Mutating a minibinder against a DUF2867 protein

The target is a DUF2867 domain-containing protein from Actinomycetota, and the sequence used here may be just one of its domains.

Target sequence: MPAIVQEREVPAHITAAGAMDRPDYVDLFTVVAGQAPGRSPEEWARTALSGAGVGGQILWRIVLGLRLEPSPDAIGGWTIGDRTPTWIRLEADSWLLRAHVVFSLDDERLSVATIIRYERPFAALVWSLASVVHRRAMPYLLSRAVAKLSEGSER

The starting design, a 66-residue minibinder: MELIAAFALPYSEDEVVVLVIYKKDGKYYPIFYLVDEDDLEDFVKDNGLEKHLSKDENFDDFFFGN

Predicted starting complex, target first:
């Protein structure tokens, strides 16, 4: 059974992979049990984001106003900003805020950072409410990703 | 306008965020309310949310398509 914990501190290499100047909010969730060994950061990202249902789309596209455009250079409409063998950074923005998400592996242990910069003063209020939903959703999103990757099928 | 989902999420020790989702003409309208925990039962009743109020399982179904 997978166990997901929210970390209190974000390692410097994850902050660097986030590549966001002056972030206003950062969180980090780590899968501490129920690993899927041999899976790349991109496989984790594709699996996790494929699990977002109508509620996730409402949060991203309507509440946050994120511009998510499907393309070969995107996962679920999130632009791939950069990737290495151990992490992938996804990026999206709106008129309100900019969001980066980093899927990072450390010794087969997945961590996912969400990094937000407010582009308007109103963004702080919106995110203070939306982040409650986000933090409730992340353990379930990651648990589902672990289950899917452990089945040996990914797409 | 049709009420399709409602979720109550802990915000602080004394407050709850209530997310209510309406739908009209194929468009979704999410609304956040910040409600004192002591007022939550009356808020739910006054706004007709009893049948839709979320438990963890309803949240998963809505957000992840279970």
């Amino acid at each position: 059974m997978p166990a997901i914990v929210q970390e209190r501190e974000v390692p410097a290499h994850i902050t660097a992979a986030g590549a966001m100047d002056r972030p206003d909010y950062v969180d980090l969730f780590t899968v501490v049990a129920g690993q899927a060994p041999g899976r790349s950061p991109e496989e984790w990202a594709r699996t996790a984001l494929s699990g977002a249902g109508v509620g996730g789309q409402i949060l991203w596209r309507i509440v946050l106003g994120l511009r998510l455009e499907p393309s070969p250079d995107a996962i679920g409409g999130w632009t791939i900003g950069d990737r290495t063998p151990t992490w992938i950074r996804l990026e999206a923005d709106s008129w309100l805020l900019r969001a980066h998400v980093v899927f990072s592996l450390d010794d087969e242990r997945l961590s996912v950072a969400t990094i937000i910069r407010y582009e308007r003063p109103f963004a702080a209020l919106v995110w203070s409410l939306a982040s409650v939903v986000h933090r409730r959703a992340m353990p379930y999103l990651l648990s589902r990703a672990v289950a899917k990757l452990s089945e040996g099928s990914e797409r | 306008m049709e009420l399709i989902a409602a979720f109550a999420l802990p915000y602080s020790e004394d407050e709850v965020v209530v997310l209510v989702i309406y739908k009209k003409d194929g468009k979704y309208y999410p609304i956040f309310y910040l409600v004192d925990e002591d007022d939550l039962e009356d808020f739910v009743k006054d706004n007709g949310l009893e049948k839709h109020l979320s438990k963890d399982e309803n949240f998963d179904d809505f957000f992840f398509g279970n």

The site is mostly helical and spans two stretches of the target. One runs from Gly51 to Val63 and mixes glycines with aliphatic residues. The other, from Ser128 to Lys148, sets hydrophobic side chains beside Arg136, Tyr140 and Arg144. The binder faces them with three strands, its second helix and its C-terminal loop.

All structures and outcomes here are computed, and none has been measured. Each round mutates the best design so far, the incumbent, and is compared with it.

Round 1. Asp60Phe ranks worse than the starting design. The binder's Asp60, in the second helix, rests against the target's Tyr140, and phenylalanine keeps that contact while also reaching Arg136. The extra packing brings no benefit, perhaps because an acid suits the neighborhood of an arginine better than a hydrophobic ring does.

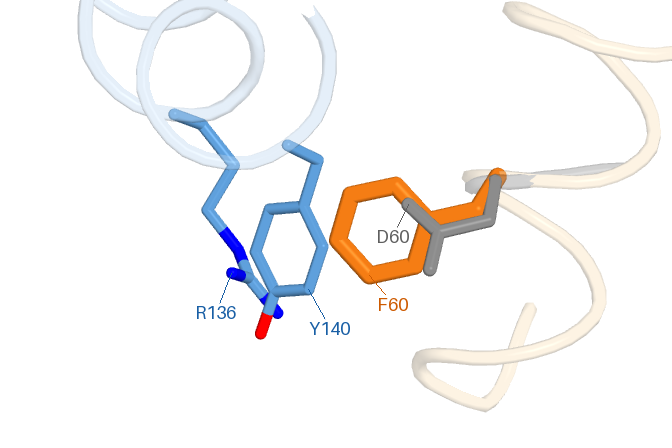
Asp60Phe beside the target's Arg136 and Tyr140, with the old side chain in gray, the new one in orange and target residues in blue. Here and below, any dashes link polar atoms that lie close in one sampled model; the text counts only contacts that most of the models share.

Round 2. With Phe62Ser, the design ranks far worse. The binder's Phe62, in the same helix, lies across the target's Val54, Gly55 and Ile58 and shares a backbone hydrogen bond with Gly55. Serine holds no lasting contact, and the binder's Leu9, Tyr28 and Phe59 each lose some packing. Glycine leaves a flat surface that a ring can cover, and serine is probably too small and polar for it.

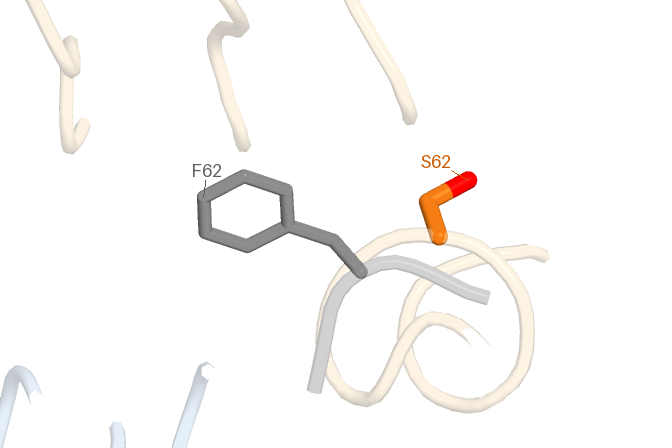
Phe62Ser, with the old binder laid onto the new pose and no target residue near enough to draw.

Round 3. Asp60Phe together with Gly65Asp ranks about level with the incumbent. Position 60 still touches the target's Tyr140. In the terminal loop, where glycine only grazed the target's Gly53, Asp65 hydrogen-bonds through its backbone to the target's Gly51 and Arg144, taking the latter bond over from the binder's Phe64. Since Asp60Phe alone ranks worse, Asp65 seems to offset it. The starting design stays.

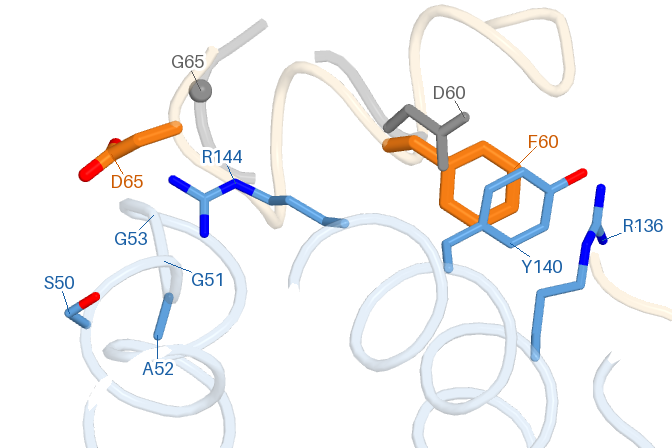
Gly65Asp and Asp60Phe, with target residues including Gly51, Arg136, Tyr140 and Arg144.

Round 4. Tyr11Phe and Phe59Leu give a design that ranks far worse. In the incumbent, Tyr11 on the first strand contacts the target's Val132, while Phe59 in the second helix covers the target's Val133, Arg136 and Ala137. The variant has no reliable predicted placement. Leucine may fill less of that patch, but the two mutations cannot be judged separately.

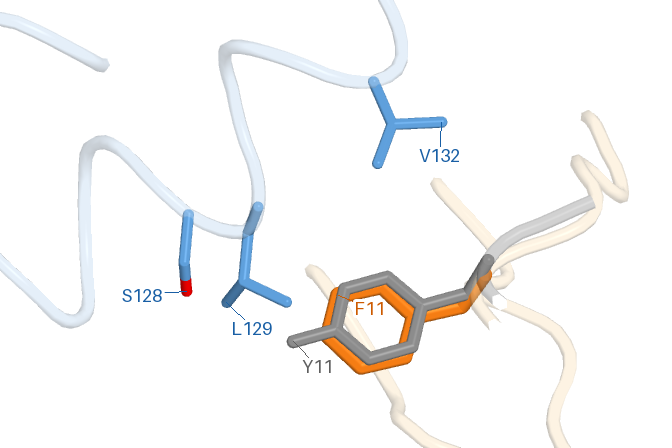
Tyr11Phe near the target's Ser128, Leu129 and Val132.

Round 5. Tyr11Lys with Phe32Leu ranks better, and both are carried forward. Lysine keeps the contact with the target's Val132, presumably through its hydrocarbon stem. On the third strand, Leu32 retains the target's Leu129 and Ala130 but gives up Val63 and Val133. The binder's Leu9 leaves Val132, while its Val17 gains that residue and Leu129, and its Leu34 also reaches Leu129. Removing two rings may let the sheet settle closer, though neither mutation can claim the credit alone.

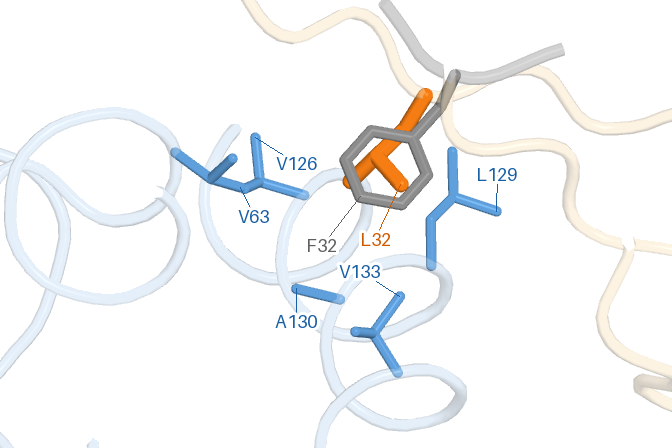
Phe32Leu among the target's Val63, Val126, Leu129, Ala130 and Val133.

Round 6. Combining Lys11Tyr with Asp60Ile ranks far worse. The restored tyrosine touches the target's Leu129 as well as Val132. In the current incumbent, however, Asp60 forms a salt bridge with the target's Arg136, which isoleucine cannot do, although it still meets Tyr140. The backbone hydrogen bond from the binder's Asp56 to Arg136 also disappears. These polar losses are a plausible cause, but the tyrosine may contribute.

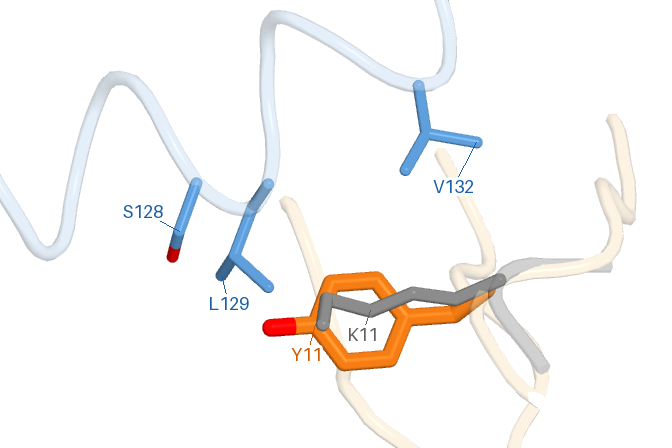
Lys11Tyr beside the target's Ser128, Leu129 and Val132.

Round 7. Gly65Asp, by itself, ranks better and joins the incumbent. Where glycine just brushed the target's Arg144, the backbone of Asp65 bonds to both Arg144 and Gly51, again replacing the bond from the binder's Phe64. The binder's Phe62 also picks up the target's Val54. Because the new bonds use the main chain, the gain may come from a less flexible loop, possibly helped by a negative charge near the arginine.

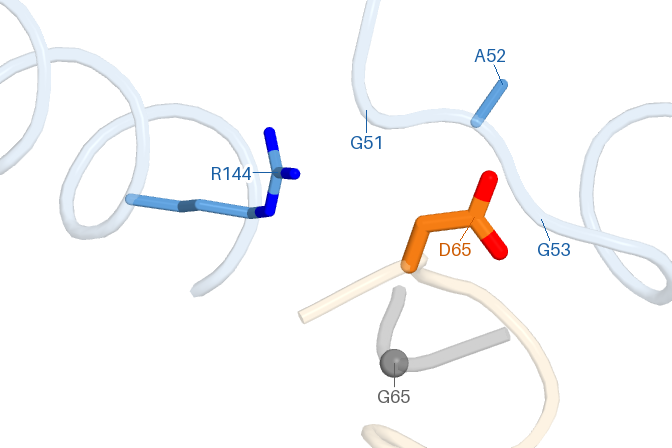
Gly65Asp with the target's Gly51, Ala52, Gly53 and Arg144.

Round 8. The pair Leu9Phe and Phe59Met ranks worse. On the first strand, Phe9 touches the target's Val133 and Arg136 just as leucine did. Met59 has no stable hold on the patch that phenylalanine covered, and the binder's Asp56 and Asp60 both lose their bonds to Arg136. A flexible chain may be a poor substitute for that ring, though crowding by Phe9 is also possible.

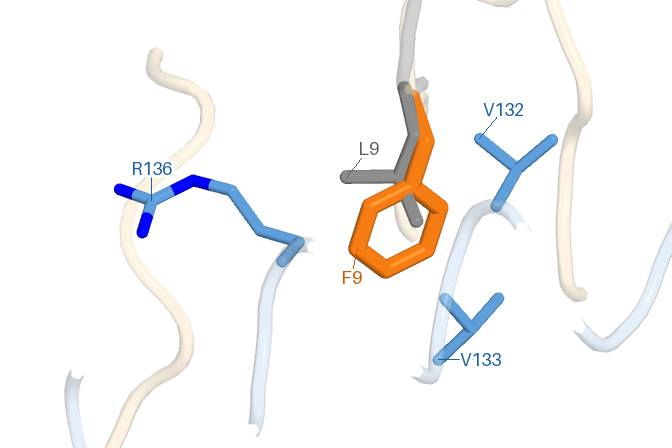
Leu9Phe next to the target's Val132, Val133 and Arg136.

Round 9. Leu9Ala ranks far worse. Alanine still touches the target's Arg136 but falls short of Val133. The binder's Phe59 loses Val133 too, and its Asp56 and Asp60 no longer bond to Arg136. Leucine's bulk therefore appears to support neighboring contacts as well as its own.

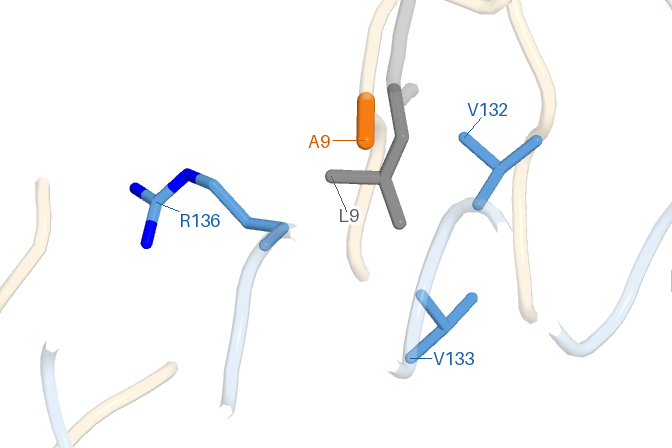
Leu9Ala against the target's Val132, Val133 and Arg136.

Round 10. When Leu19Ile accompanies Asp60Leu, the design ranks far worse. On the second strand, Ile19 turns a glancing contact with the target's Val133 into proper packing, while the binder's Leu32 trades the target's Ala130 for Val63. Leu60 keeps the target's Tyr140 but forfeits the salt bridge to Arg136, and the binder's Asp56 loses its bond there. The resemblance to round 6 points toward position 60 without clearing Ile19.

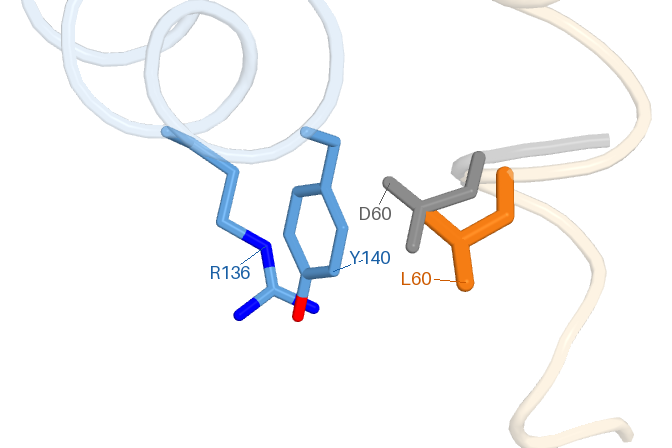
Asp60Leu with the target's Arg136 and Tyr140.

Round 11. Phe63Trp leaves the design ranking far worse. The binder's Phe63, at the end of the second helix, packs against the target's Gly55, Gly56 and Val133, with a backbone bond to Gly53. Tryptophan preserves all of this and adds the target's Leu59, yet the salt bridge between the binder's Asp60 and Arg136 breaks. The larger ring may nudge the helix out of position.

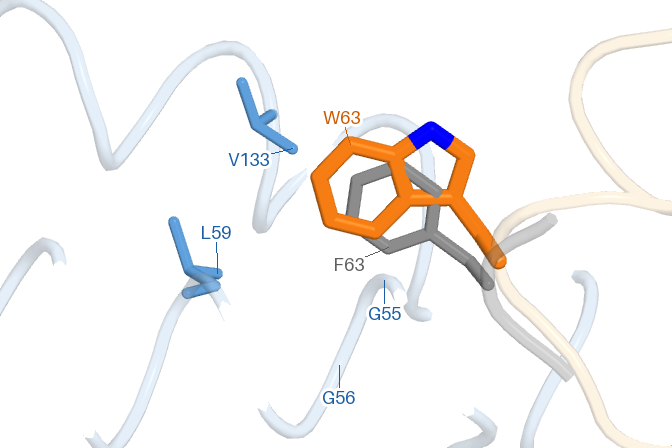
Phe63Trp among the target's Gly55, Gly56, Leu59 and Val133.

Round 12. Phe59Asn plus Asp60Glu ranks far worse. Small, polar asparagine keeps no consistent contact with the target's Val133, Arg136 or Ala137. Glutamate retains the negative charge but misses the salt bridge to Arg136 and scarcely reaches the target's Tyr140. Either change could loosen the helix, and new contacts by the binder's Phe62 and Asp65 do not compensate.

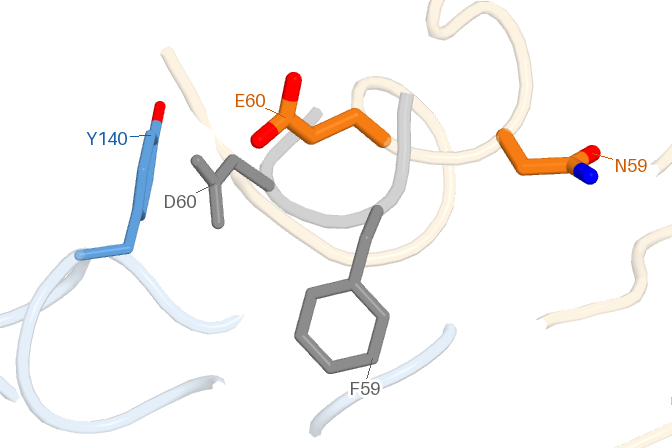
Phe59Asn and Asp60Glu near the target's Tyr140, with the old binder laid onto the new pose.

Round 13. Asp60Glu, now paired with Asp65Gln, ranks worse. Gln65 keeps the backbone bonds to the target's Gly51 and Arg144, packs against Gly51 and adds a hydrogen bond to the backbone of Ala52. Glu60 touches the target's Tyr140 but again makes no salt bridge, and the binder's Asp56 lets go of Arg136. Side-chain length seems to matter at position 60, although the charge lost at 65 could also count.

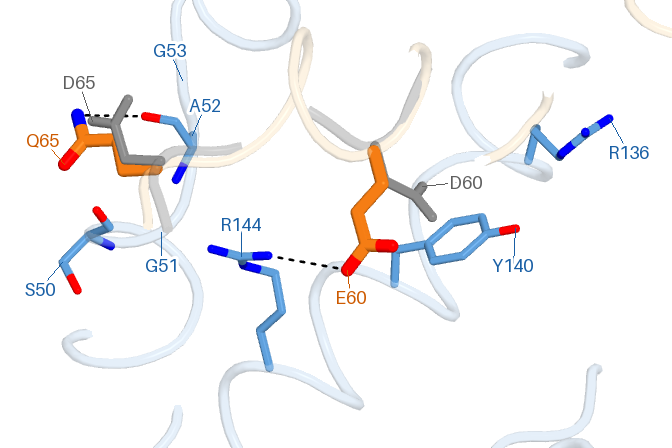
Asp65Gln and Asp60Glu, with target residues including Gly51, Ala52, Arg136, Tyr140 and Arg144.

Round 14. A variant carrying Val17Thr and Phe63Tyr ranks far worse, and its position on the target is uncertain. Each mutation brings a hydroxyl into a nonpolar contact: Val17 on the second strand meets the target's Leu129 and Val132, and Phe63 meets its Gly55, Gly56 and Val133. Burying a hydroxyl without a partner is costly, which could apply at either position.

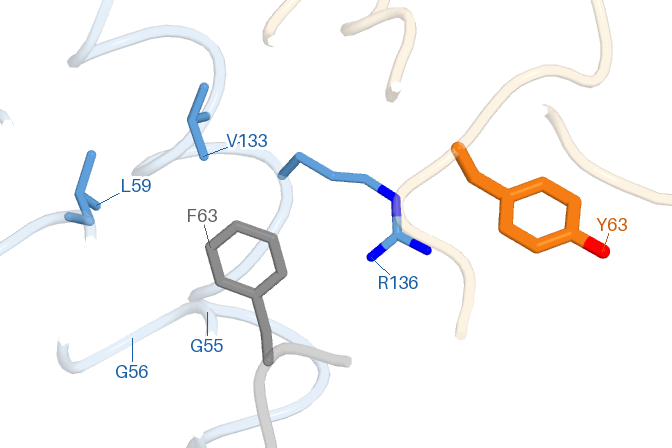
Phe63Tyr with the target's Gly55, Gly56, Leu59, Val133 and Arg136, the variant laid onto the earlier design's pose.

Round 15. Asp65Glu ranks about the same, so aspartate stays. Glutamate preserves the backbone bonds to the target's Gly51 and Arg144 and adds packing on Gly51 and Gly53. The binder's Phe62 and Asn66 gain backbone bonds, while its Asp56, Phe59 and Asp60 each shed a contact. This loop position appears to accept either acid.

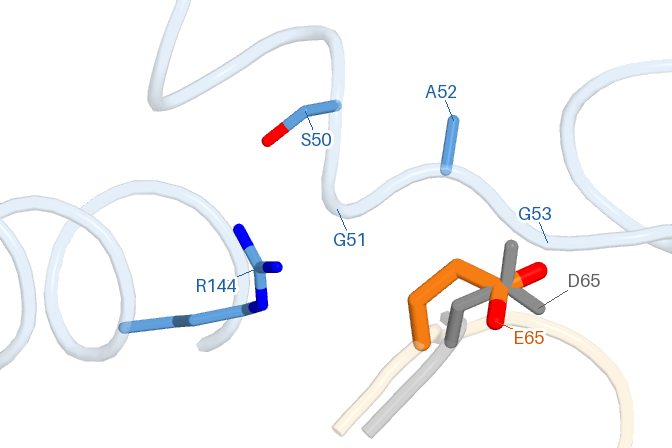
Asp65Glu beside the target's Ser50, Gly51, Ala52, Gly53 and Arg144.

Round 16. Leu32His with Leu34Lys ranks far worse and yields no dependable model of the complex. Both of these third-strand leucines lie against the target's Leu129, with Leu32 also on Ala130. That greasy surface offers little to a polar ring or a positive charge, which probably explains the result, though each mutation's share is unknown.

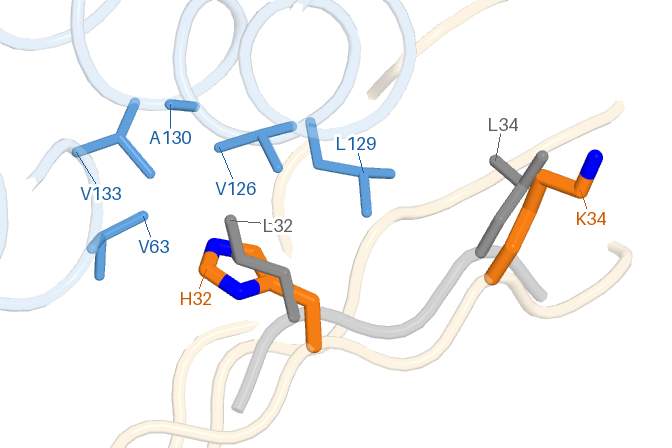
Leu32His and Leu34Lys near the target's Val63, Val126, Leu129, Ala130 and Val133.

Round 17. Lys11Pro and Pro30Ile together rank far worse, with no clear binding mode predicted. The incumbent's Lys11 touches the target's Val132, and its Pro30, on the third strand, nestles against the target's Ile58, Ile62 and Val63. Proline lacks the backbone hydrogen used in strand pairing, and isoleucine is bulkier than the ring it replaces, so either could disturb the sheet.

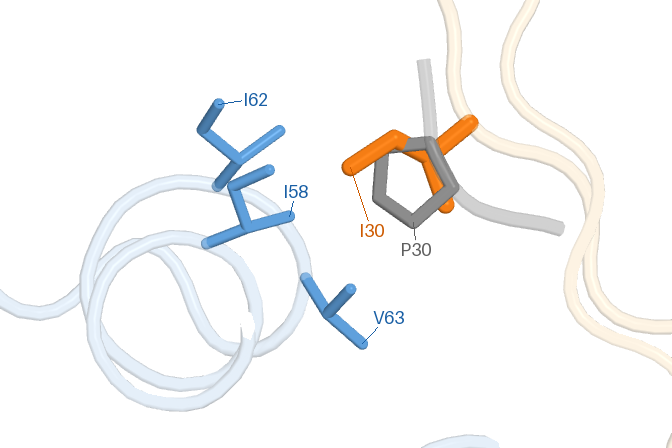
Pro30Ile facing the target's Ile58, Ile62 and Val63.

Round 18. Asn66Tyr ranks worse. The binder's terminal asparagine only skims the target's Tyr140, Arg144 and Lys148. Tyrosine makes backbone hydrogen bonds to Arg144 and Lys148, but its ring gains no packing, and the binder's Phe62 slips off the target's Val54. These contacts do not clearly account for the drop.

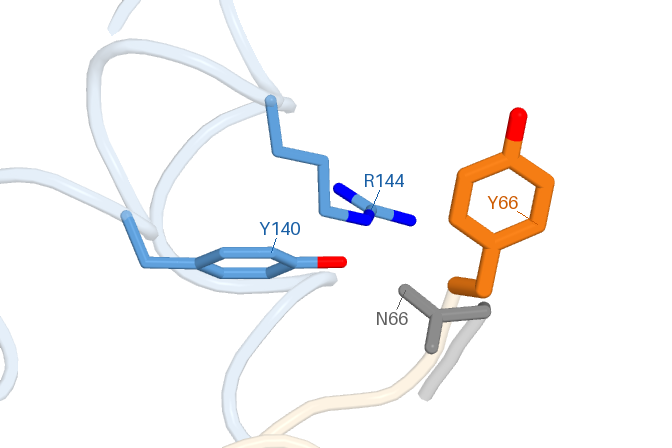
Asn66Tyr beside the target's Tyr140 and Arg144.

Round 19. Under Val17Phe, the design ranks far worse. Valine sits against the target's Leu129 and Val132, whereas phenylalanine leaves Val132 and extends to Leu125 and Ser128. Meanwhile the binder's Leu9, Leu32 and Leu34 lose the target's Arg136, Ala130 and Leu129, respectively. The ring probably props the sheet away from the target helix.

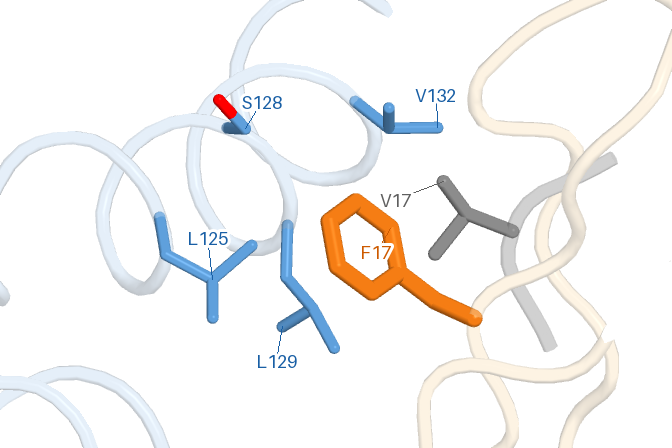
Val17Phe with the target's Leu125, Ser128, Leu129 and Val132.

The best design overall is the incumbent from round 7, carrying Tyr11Lys, Phe32Leu and Gly65Asp. It ranks far better than the start, and its interface is predicted with confidence.

Final sequence: MELIAAFALPKSEDEVVVLVIYKKDGKYYPILYLVDEDDLEDFVKDNGLEKHLSKDENFDDFFFDN

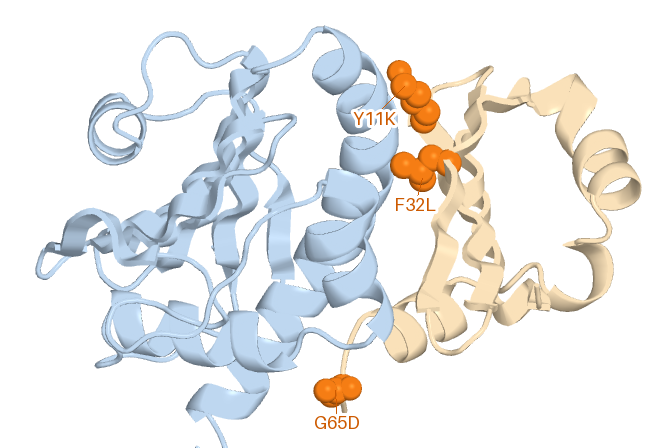
The whole final complex, with the target in pale blue, the binder in pale orange and the side chains that differ from the start as orange spheres.

For this target, the predictions favor a closely fitted hydrophobic face with acidic residues near the arginines. On the binder's sheet, that means moderate aliphatic side chains, Leu9, Val17, Leu32 and Leu34, over the target's helix from Leu129 to Arg136. Lys11 and Leu32 are favored as a pair. The binder's Ile21, Tyr28 and Pro30 cover the area around the target's Ile58, though none is tested alone.

In the second helix, the predictions favor phenylalanine at binder positions 59, 62 and 63, with direct evidence for the last two. The untested Phe64 extends this aromatic surface to the target's Ala137, Tyr140, Leu141 and Arg144. Binder position 60 does best with a short acid beside the target's Arg136, and position 65 with aspartate or glutamate, whose backbone links the target's Gly51 and Arg144.

The changes expected to weaken binding are shrinking the binder's Leu9 or Phe62, enlarging its Val17 or Phe63, replacing its Asp60, placing tyrosine at its C-terminus and, less certainly, putting polar groups into the hydrophobic face. Added contacts are an unreliable guide, since several variants that gain them lose the bonds to the target's Arg136 and rank worse.